Student: We have a target and a starting nanobody, with both chains numbered sequentially from their first residue.
Target, a nucleotidyltransferase domain-containing protein from the TACK group: MIREVRRWVESIQFTVTAVIIGSYARGDFNVWSDVDVLLISDCFLENPLERLRQIDPLPGVEAIPLRIDEFRKLREKKNLIAVEADTTGIVIRDDLGIFSHK
Starting nanobody: EVQLVESGGGLVQPGGSLRLSCAASGVDLSDYDAGWFRQAPGKGREFVATHRVFPLFTRTNYADSVKGRFTISRDNAGNSVYLQMNSLRAEDTAVYYCLFYTKYRGEGVEEYEYWGQGTQVTVSS

The two are predicted to dock like this:
Amino acid sequence: MIREVRRWVESIQFTVTAVIIGSYARGDFNVWSDVDVLLISDCFLENPLERLRQIDPLPGVEAIPLRIDEFRKLREKKNLIAVEADTTGIVIRDDLGIFSHK
Amino acid sequence: EVQLVESGGGLVQPGGSLRLSCAASGVDLSDYDAGWFRQAPGKGREFVATHRVFPLFTRTNYADSVKGRFTISRDNAGNSVYLQMNSLRAEDTAVYYCLFYTKYRGEGVEEYEYWGQGTQVTVSS
Repeated sequence: MIREVRRWVESIQFTVTAVIIGSYARGDFNVWSDVDVLLISDCFLENPLERLRQIDPLPGVEAIPLRIDEFRKLREKKNLIAVEADTTGIVIRDDLGIFSHK
Repeated sequence: EVQLVESGGGLVQPGGSLRLSCAASGVDLSDYDAGWFRQAPGKGREFVATHRVFPLFTRTNYADSVKGRFTISRDNAGNSVYLQMNSLRAEDTAVYYCLFYTKYRGEGVEEYEYWGQGTQVTVSS
């Protein structure tokens, strides 16, 4: 599963940082769990509902496409998505250098 | 103490409708994702629907067998989640369970899942 997700993420044709988060990253997933993938890029459109068309996620992947300022706001507020990205997340592509010292 | 109380089950004819409710106490629903699962006699527990809340959007997902007929919804003021079931079929007969869960734990977060006790739905002529 991680190999397939990595291959999909590497196929994205614009600057993006990608992190596997949630239960899959921690190894405590169950059979009904999708794989949550945080994607950070200013190439994402302002309207969040249109962003999935830009990346065409794999079946079984829950893509969470955020712009850079949106992710920074989550970090500032210690939202659980950002906390997991900074702790247990598996960085699979980091074009933006957000997790360089992780 | 966290409690989830399901209601709204019952006996209904094919083609009929039911609305299931799941009221939570001891936990703030706005901090959790919600779902519905069901278990028919002699079968394992099966996914029905989820309602996930992200900072900028919400997403709902449905099992193929119920898509277009069932709608999950959330009422934060009432700390409740609902399942509207339309065009019911005999194969929808099952015990329906609500679920509140989080996929994100971060440091210091220990809650994973809370399940309701189940409510029986029977679709029969």
Where does the nanobody sit?

Tutor: Mostly through CDR2 and CDR3. In CDR2, the binder's F54, P55, L56 and F57 pack on the target's E62, I64, P65, L74, I81, P48 and E70, while R52 forms a salt bridge with D36 and R59 forms one with E62. In CDR3, Y104 packs among the target's I21, G22, L80, I81 and E84 and hydrogen-bonds to D36. K103 forms a salt bridge with D36, and R105 pairs with D28 but lies close to the like-charged R26. So the site mixes greasy patches with acidic residues and one prominent arginine. Structures and binding outcomes here are all computed estimates, and only experiments could confirm them.

Student: The first variant carries L56F in CDR2 and R105E in CDR3. How does it do?

Tutor: It is predicted to boost binding, and it becomes the baseline. F56 still packs on the target's P48 and E70, now with an aromatic ring. R105 loses its salt bridge with D28, but E105 forms one with R26, probably because opposite charges replace like ones. The backbone hydrogen bond from 105 to E84 remains. The binder's D31 and Y32 also gain packing on L80. The two substitutions come together, so neither earns the credit alone.

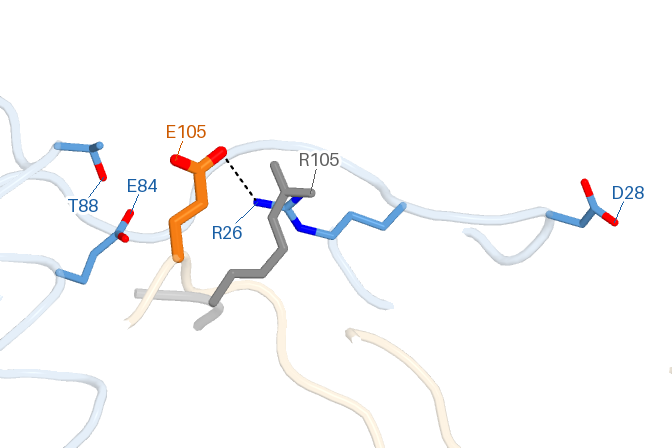
Close-up of R105E near the target's R26, D28, E84 and T88, with the old side chain gray, the new one orange and the target's residues blue. Throughout, dashed lines are the polar contacts of just the one model drawn; the text counts only contacts that most of the models share.

Student: Next, E105R, V109E and E111L, all in CDR3, tried on that baseline.

Tutor: Binding is predicted to be about the same, so the baseline stays. R105 regains the salt bridge with the target's D28 but sits near R26 again, trading one charge pair for another. V109 gives up its packing on L80, since E109 has no steady contact, and L111 finds none either. The pose shifts: N61 gains a hydrogen bond to E62, while D31 and Y32 lose L80. These gains and losses may roughly cancel.

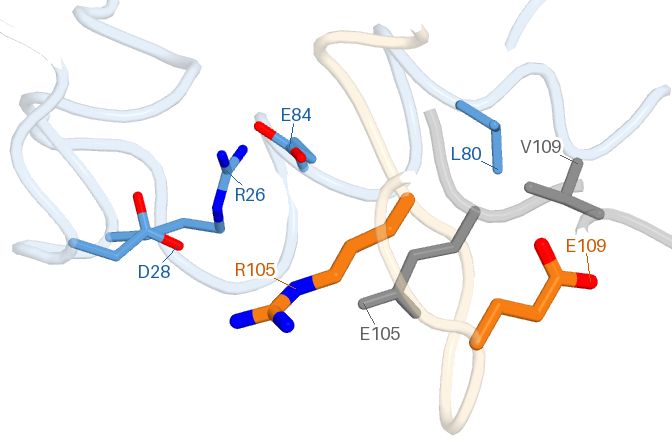
Close-up of E105R and V109E near the target's R26, D28, L80 and E84, with the old binder laid onto the new pose.

Student: What about T50I and R59Q in CDR2 together with Y104W in CDR3?

Tutor: This variant comes out far behind in the prediction, and the model finds no binding arrangement it trusts. The baseline is kept. T50 only grazes the target's V31, but R59 has a salt bridge with E62, and Y104 has its packing and its hydrogen bond to D36. Glutamine is neutral, so it cannot keep that salt bridge, which may be part of the loss. The trio cannot be separated.

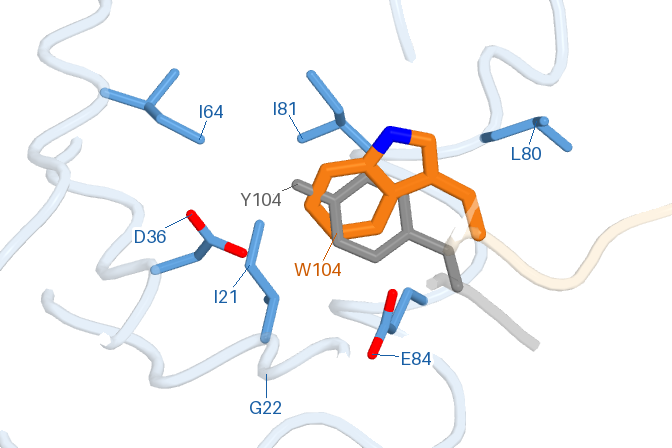
Close-up of Y104W near the target's I21, G22, D36, I64, L80, I81 and E84.

Student: Now D31N in CDR1 with E111L in CDR3.

Tutor: Binding is predicted to diminish greatly, again without a reliable pose, and the baseline does not change. D31 hydrogen-bonds to the target's N79 and packs on L80, whereas E111 has no steady contact. Asparagine is similar in size but uncharged, and it can still hydrogen-bond, so these contacts don't explain so large a drop.

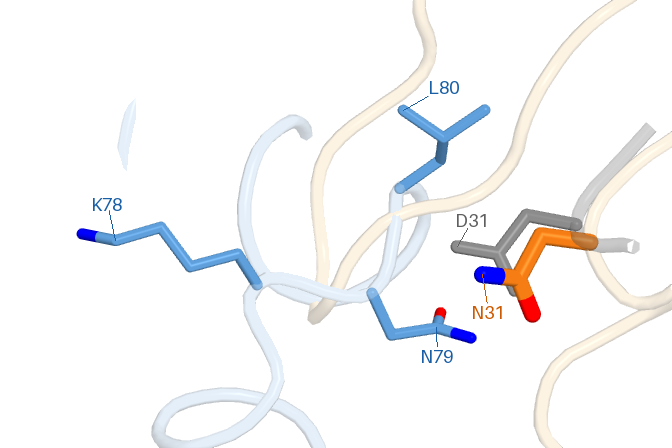
Close-up of D31N near the target's K78, N79 and L80, with the variant laid onto the earlier design's pose.

Student: Three CDR3 substitutions next: K103L, Y104H and E105R.

Tutor: The variant is predicted to bind far worse, with no dependable pose, so the baseline holds. K103 has a salt bridge with the target's D36 and a side-chain hydrogen bond to the backbone of D34. Leucine can make neither, a likely part of the loss. Y104 and E105 change too, giving up tyrosine's phenol and the charge that pairs with R26, so the blame is shared.

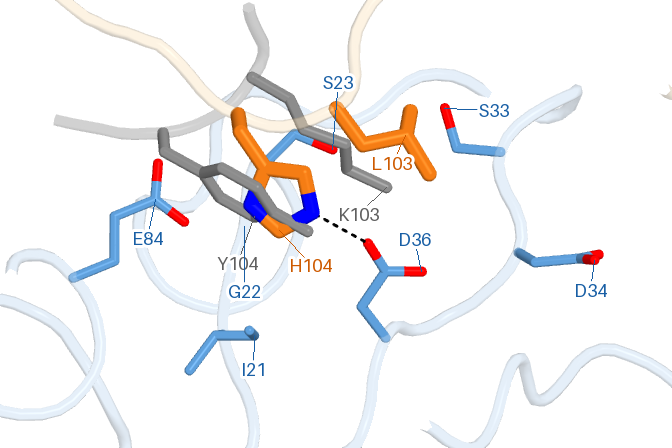
Close-up of Y104H and K103L near the target's I21, G22, S23, S33, D34, D36 and E84.

Student: And F56W in CDR2 with Y104R and E113R in CDR3?

Tutor: Far behind in the prediction, and the pose is not trusted. The baseline stands. F56 packs on the target's P48 and E70, and E113 makes only slight contact with R26 and G27. Y104 is the busiest of the three. Arginine there lacks the aromatic ring that packs among I21, L80 and I81, which may hurt, and R113 would put positive charge near R26. The variant doesn't show which matters most.

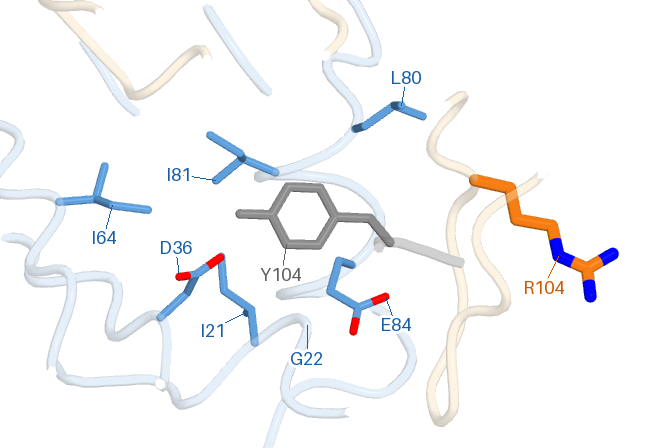
Close-up of Y104R near the target's I21, G22, D36, I64, L80, I81 and E84, with the variant laid onto the earlier design's pose.

Student: Suppose V109E and E111L are made while E105 stays.

Tutor: Binding is predicted to diminish greatly, with no clear pose, and the baseline remains. V109 packs on the target's L80, and a charged glutamate is poorly suited to that greasy neighbor. The comparison is useful: the same pair with E105R held level. Alongside E109 and L111, then, arginine at 105 is predicted to be much better than glutamate, though the contacts don't show why.

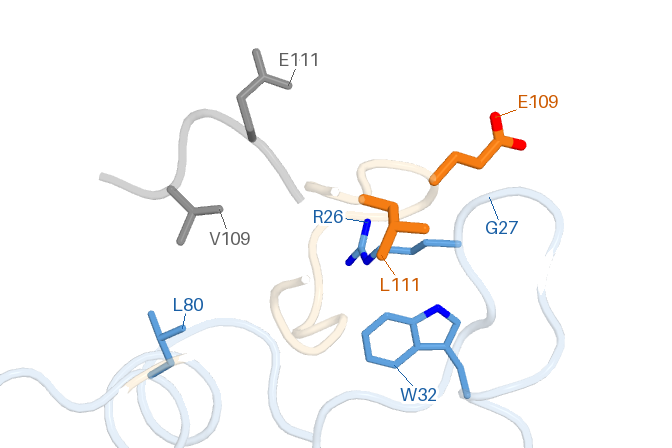
Close-up of V109E and E111L near the target's R26, G27, W32 and L80, with the variant laid onto the earlier design's pose.

Student: F56G in CDR2 with E105R in CDR3?

Tutor: It comes out far behind, lacking a convincing pose, so the baseline is unchanged. Glycine has no side chain to replace F56's packing on the target's P48 and E70, a plausible source of the loss. E105R also gives up the salt bridge with R26, so the two effects stay tangled.

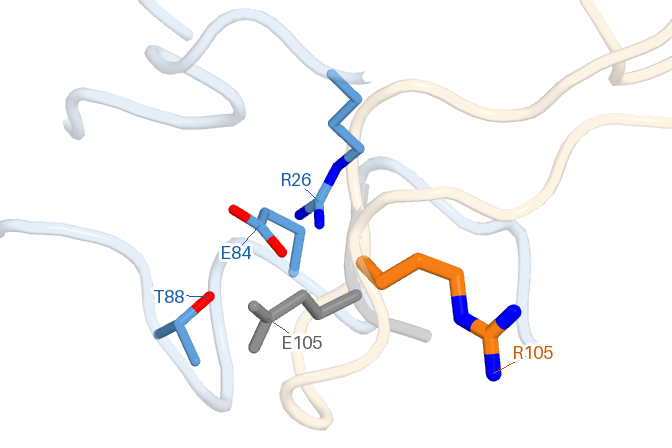
Close-up of E105R near the target's R26, E84 and T88, with the variant laid onto the earlier design's pose.

Student: Then T102Y, Y104K and E113T, all in CDR3.

Tutor: Predicted binding falls sharply and no pose is credible. The baseline carries on. T102 packs on the target's L80, Y104 holds its usual cluster and D36, and E113 only brushes R26 and G27. Lysine at 104 has a charge but no ring, so it probably cannot replace tyrosine's packing. Again, three changes share the result.

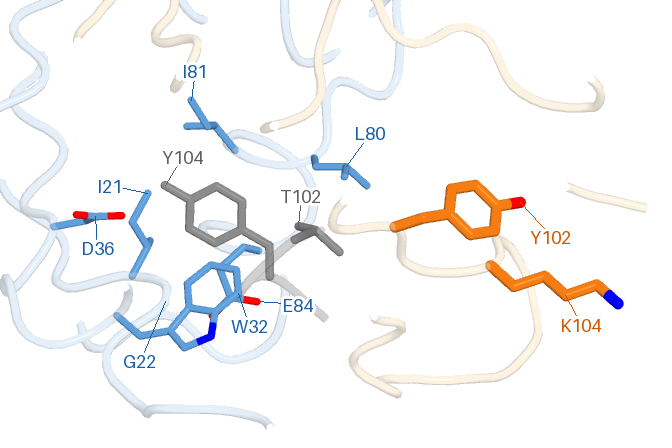
Close-up of Y104K and T102Y near the target's I21, G22, W32, D36, L80, I81 and E84, with the variant laid onto the earlier design's pose.

Student: D31N comes back, this time with F54Y in CDR2.

Tutor: The variant is predicted to diminish binding, though here a pose can be read. The baseline stays put. Y54 keeps F54's packing on the target's E62 and I64, and its hydroxyl adds a hydrogen bond to E62. Meanwhile N31 loses the hydrogen bond to N79 and hardly meets L80, Y32 loses L80, and K103 no longer packs on D36. The added polar contact may not repay those losses.

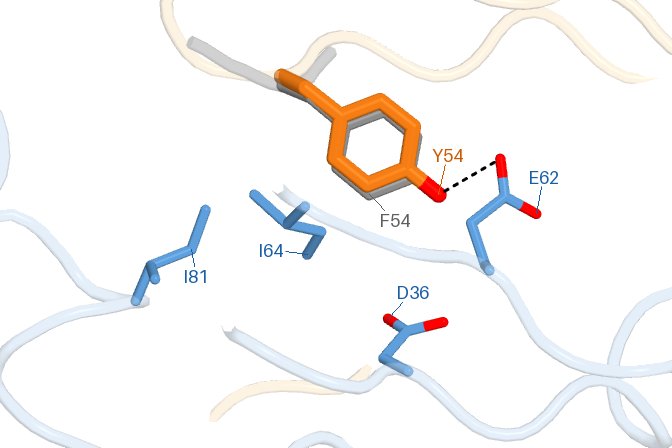
Close-up of F54Y near the target's D36, E62, I64 and I81.

Student: And D31N with G106S in CDR3?

Tutor: This one comes out ahead in the prediction and becomes the new baseline. N31 has no steady contact, so the hydrogen bond to the target's N79 is gone. S106 packs on L80, where G106 made only slight contact, perhaps because serine has a side chain to offer. Elsewhere R52 gains packing on E62, F56 gains L74, and N61 hydrogen-bonds to E62. The pair shares the credit.

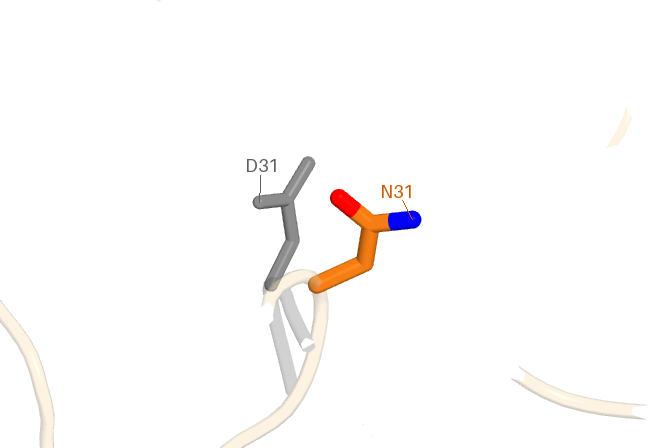
Close-up of D31N, with the old binder laid onto the new pose; no target residue is close enough to be drawn.

Student: On this baseline, try E105R, V109E and E111L together again.

Tutor: Now the trio is predicted to boost binding, and the variant becomes the baseline. L111 packs on the target's R26, and E109 touches nothing steadily, as V109 did here. R105 keeps its backbone hydrogen bond to E84 but loses the salt bridge with R26. Y101 also loses W32, and K103 loses two hydrogen bonds, to S23 and D34. The contacts alone don't explain the gain.

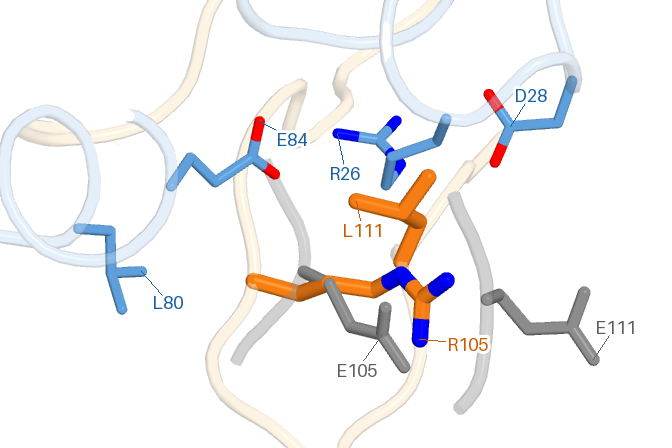
Close-up of E105R and E111L near the target's R26, D28, L80 and E84.

Student: L99F, K103F and L111I, all in CDR3?

Tutor: Far behind in the prediction, with no pose to rely on, so the baseline is kept. L99 barely meets the target's W32, K103 now contributes a backbone hydrogen bond to R26, and L111 packs on R26. Phenylalanine and isoleucine are both greasy, so lost hydrophobicity is an unlikely reason at 99 or 111. Lysine's charge does vanish at 103, but nothing isolates its effect.

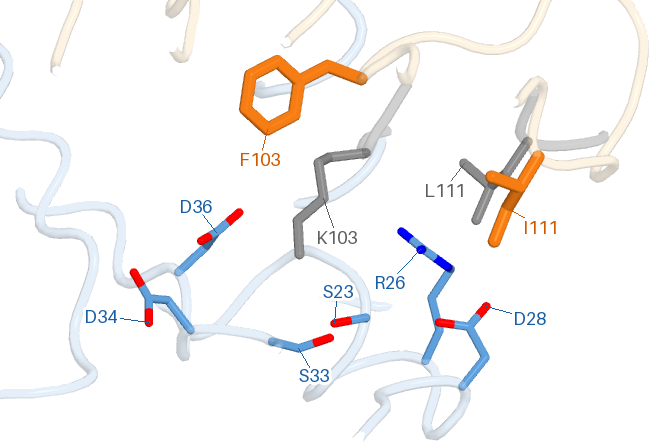
Close-up of K103F and L111I near the target's S23, R26, D28, S33, D34 and D36, with the variant laid onto the earlier design's pose.

Student: F56R in CDR2 with L111F in CDR3?

Tutor: Binding is predicted to be far weaker, the pose is unresolved, and the baseline is retained. F56 packs on the target's L66, E70 and L74. A charged arginine suits the two leucines poorly, which may explain part of the drop, but L111F changes the contact with R26 at the same time.

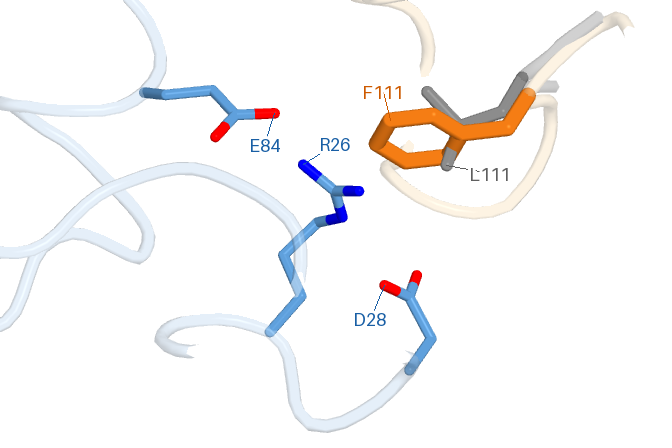
Close-up of L111F near the target's R26, D28 and E84, with the variant laid onto the earlier design's pose.

Student: What of L99K and R105T in CDR3?

Tutor: The variant comes out behind, and the baseline stays. T105 removes the like charge near the target's R26 and keeps the backbone hydrogen bond to E84, yet that brings no predicted gain. K99 loses L99's slight touch on W32, perhaps because a charged chain suits it less, and R52 stops packing on E62. These small changes explain the result only partly.

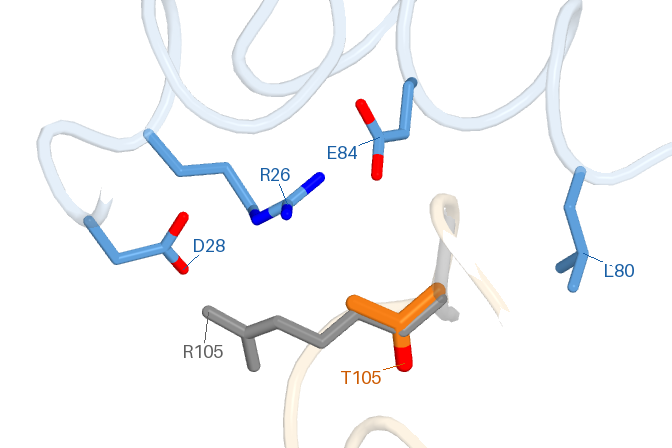
Close-up of R105T near the target's R26, D28, L80 and E84.

Student: And F56L in CDR2 with L111E in CDR3?

Tutor: It is predicted to diminish binding greatly, so the baseline stands. L56 packs on the target's P48 and E70 but loses L66 and L74, perhaps because leucine is smaller than phenylalanine. E111 gains a salt bridge with R26 but sits near the like-charged D28. L99 and Y101 even gain W32, so the contacts don't account for so large a fall.

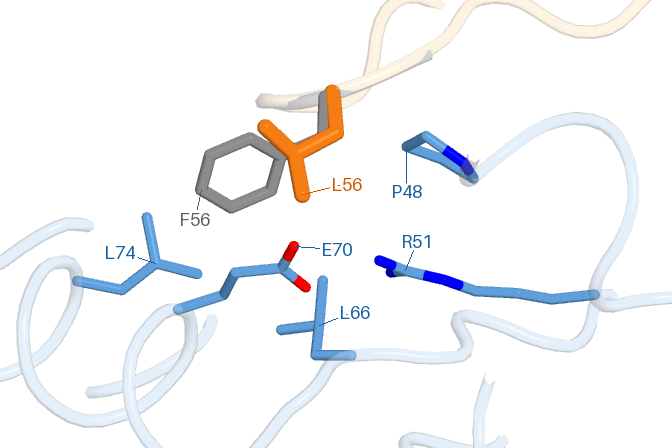
Close-up of F56L near the target's P48, R51, L66, E70 and L74.

Student: Which design stands at the end?

Tutor: The one carrying D31N, L56F, G106S, V109E and E111L relative to the start, with R105 restored. It is predicted to bind far better than the starting nanobody, in a confident modelled pose.
Best design: EVQLVESGGGLVQPGGSLRLSCAASGVDLSNYDAGWFRQAPGKGREFVATHRVFPFFTRTNYADSVKGRFTISRDNAGNSVYLQMNSLRAEDTAVYYCLFYTKYRSEGEELYEYWGQGTQVTVSS

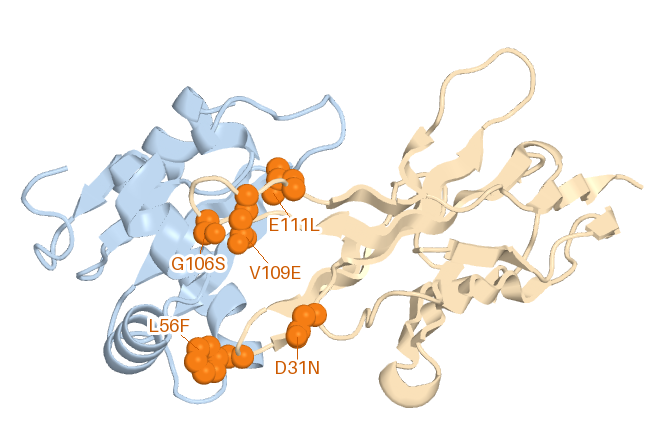
The whole final complex, with the target pale blue, the binder pale orange and the side chains that differ from the start shown as orange spheres.

Student: So what does this target want from a binder?

Tutor: The predictions favor an aromatic, greasy CDR2 with arginines beside it. F54, P55, F56 and F57 cover the target's I64, P65, L66, L74 and I81, while R52 and R59 answer the acidic D36 and E62. At 56, phenylalanine is the best supported choice: variants with tryptophan, glycine, arginine or leucine all fall far behind, though always with other changes.

In CDR3, tyrosine at 104 looks central, combining packing with a hydrogen bond to D36. Tryptophan, histidine, arginine and lysine there all appear in failing variants, again never alone. Keeping lysine at 103 is the cautious choice, since both greasy replacements fall in failing company.

Position 105 depends on its surroundings: glutamate and arginine each appear in an improved variant, and arginine is favored beside E109 and L111. Leucine at 111 can pack on R26, but only in some backgrounds. Asparagine at 31 appears in both better and worse variants, so it deserves no verdict of its own. Serine at 106 has support from one pairing.

What the predictions advise against is disturbing the 56 and 104 anchors, or assuming that one new hydrogen bond or salt bridge will pay for packing lost elsewhere.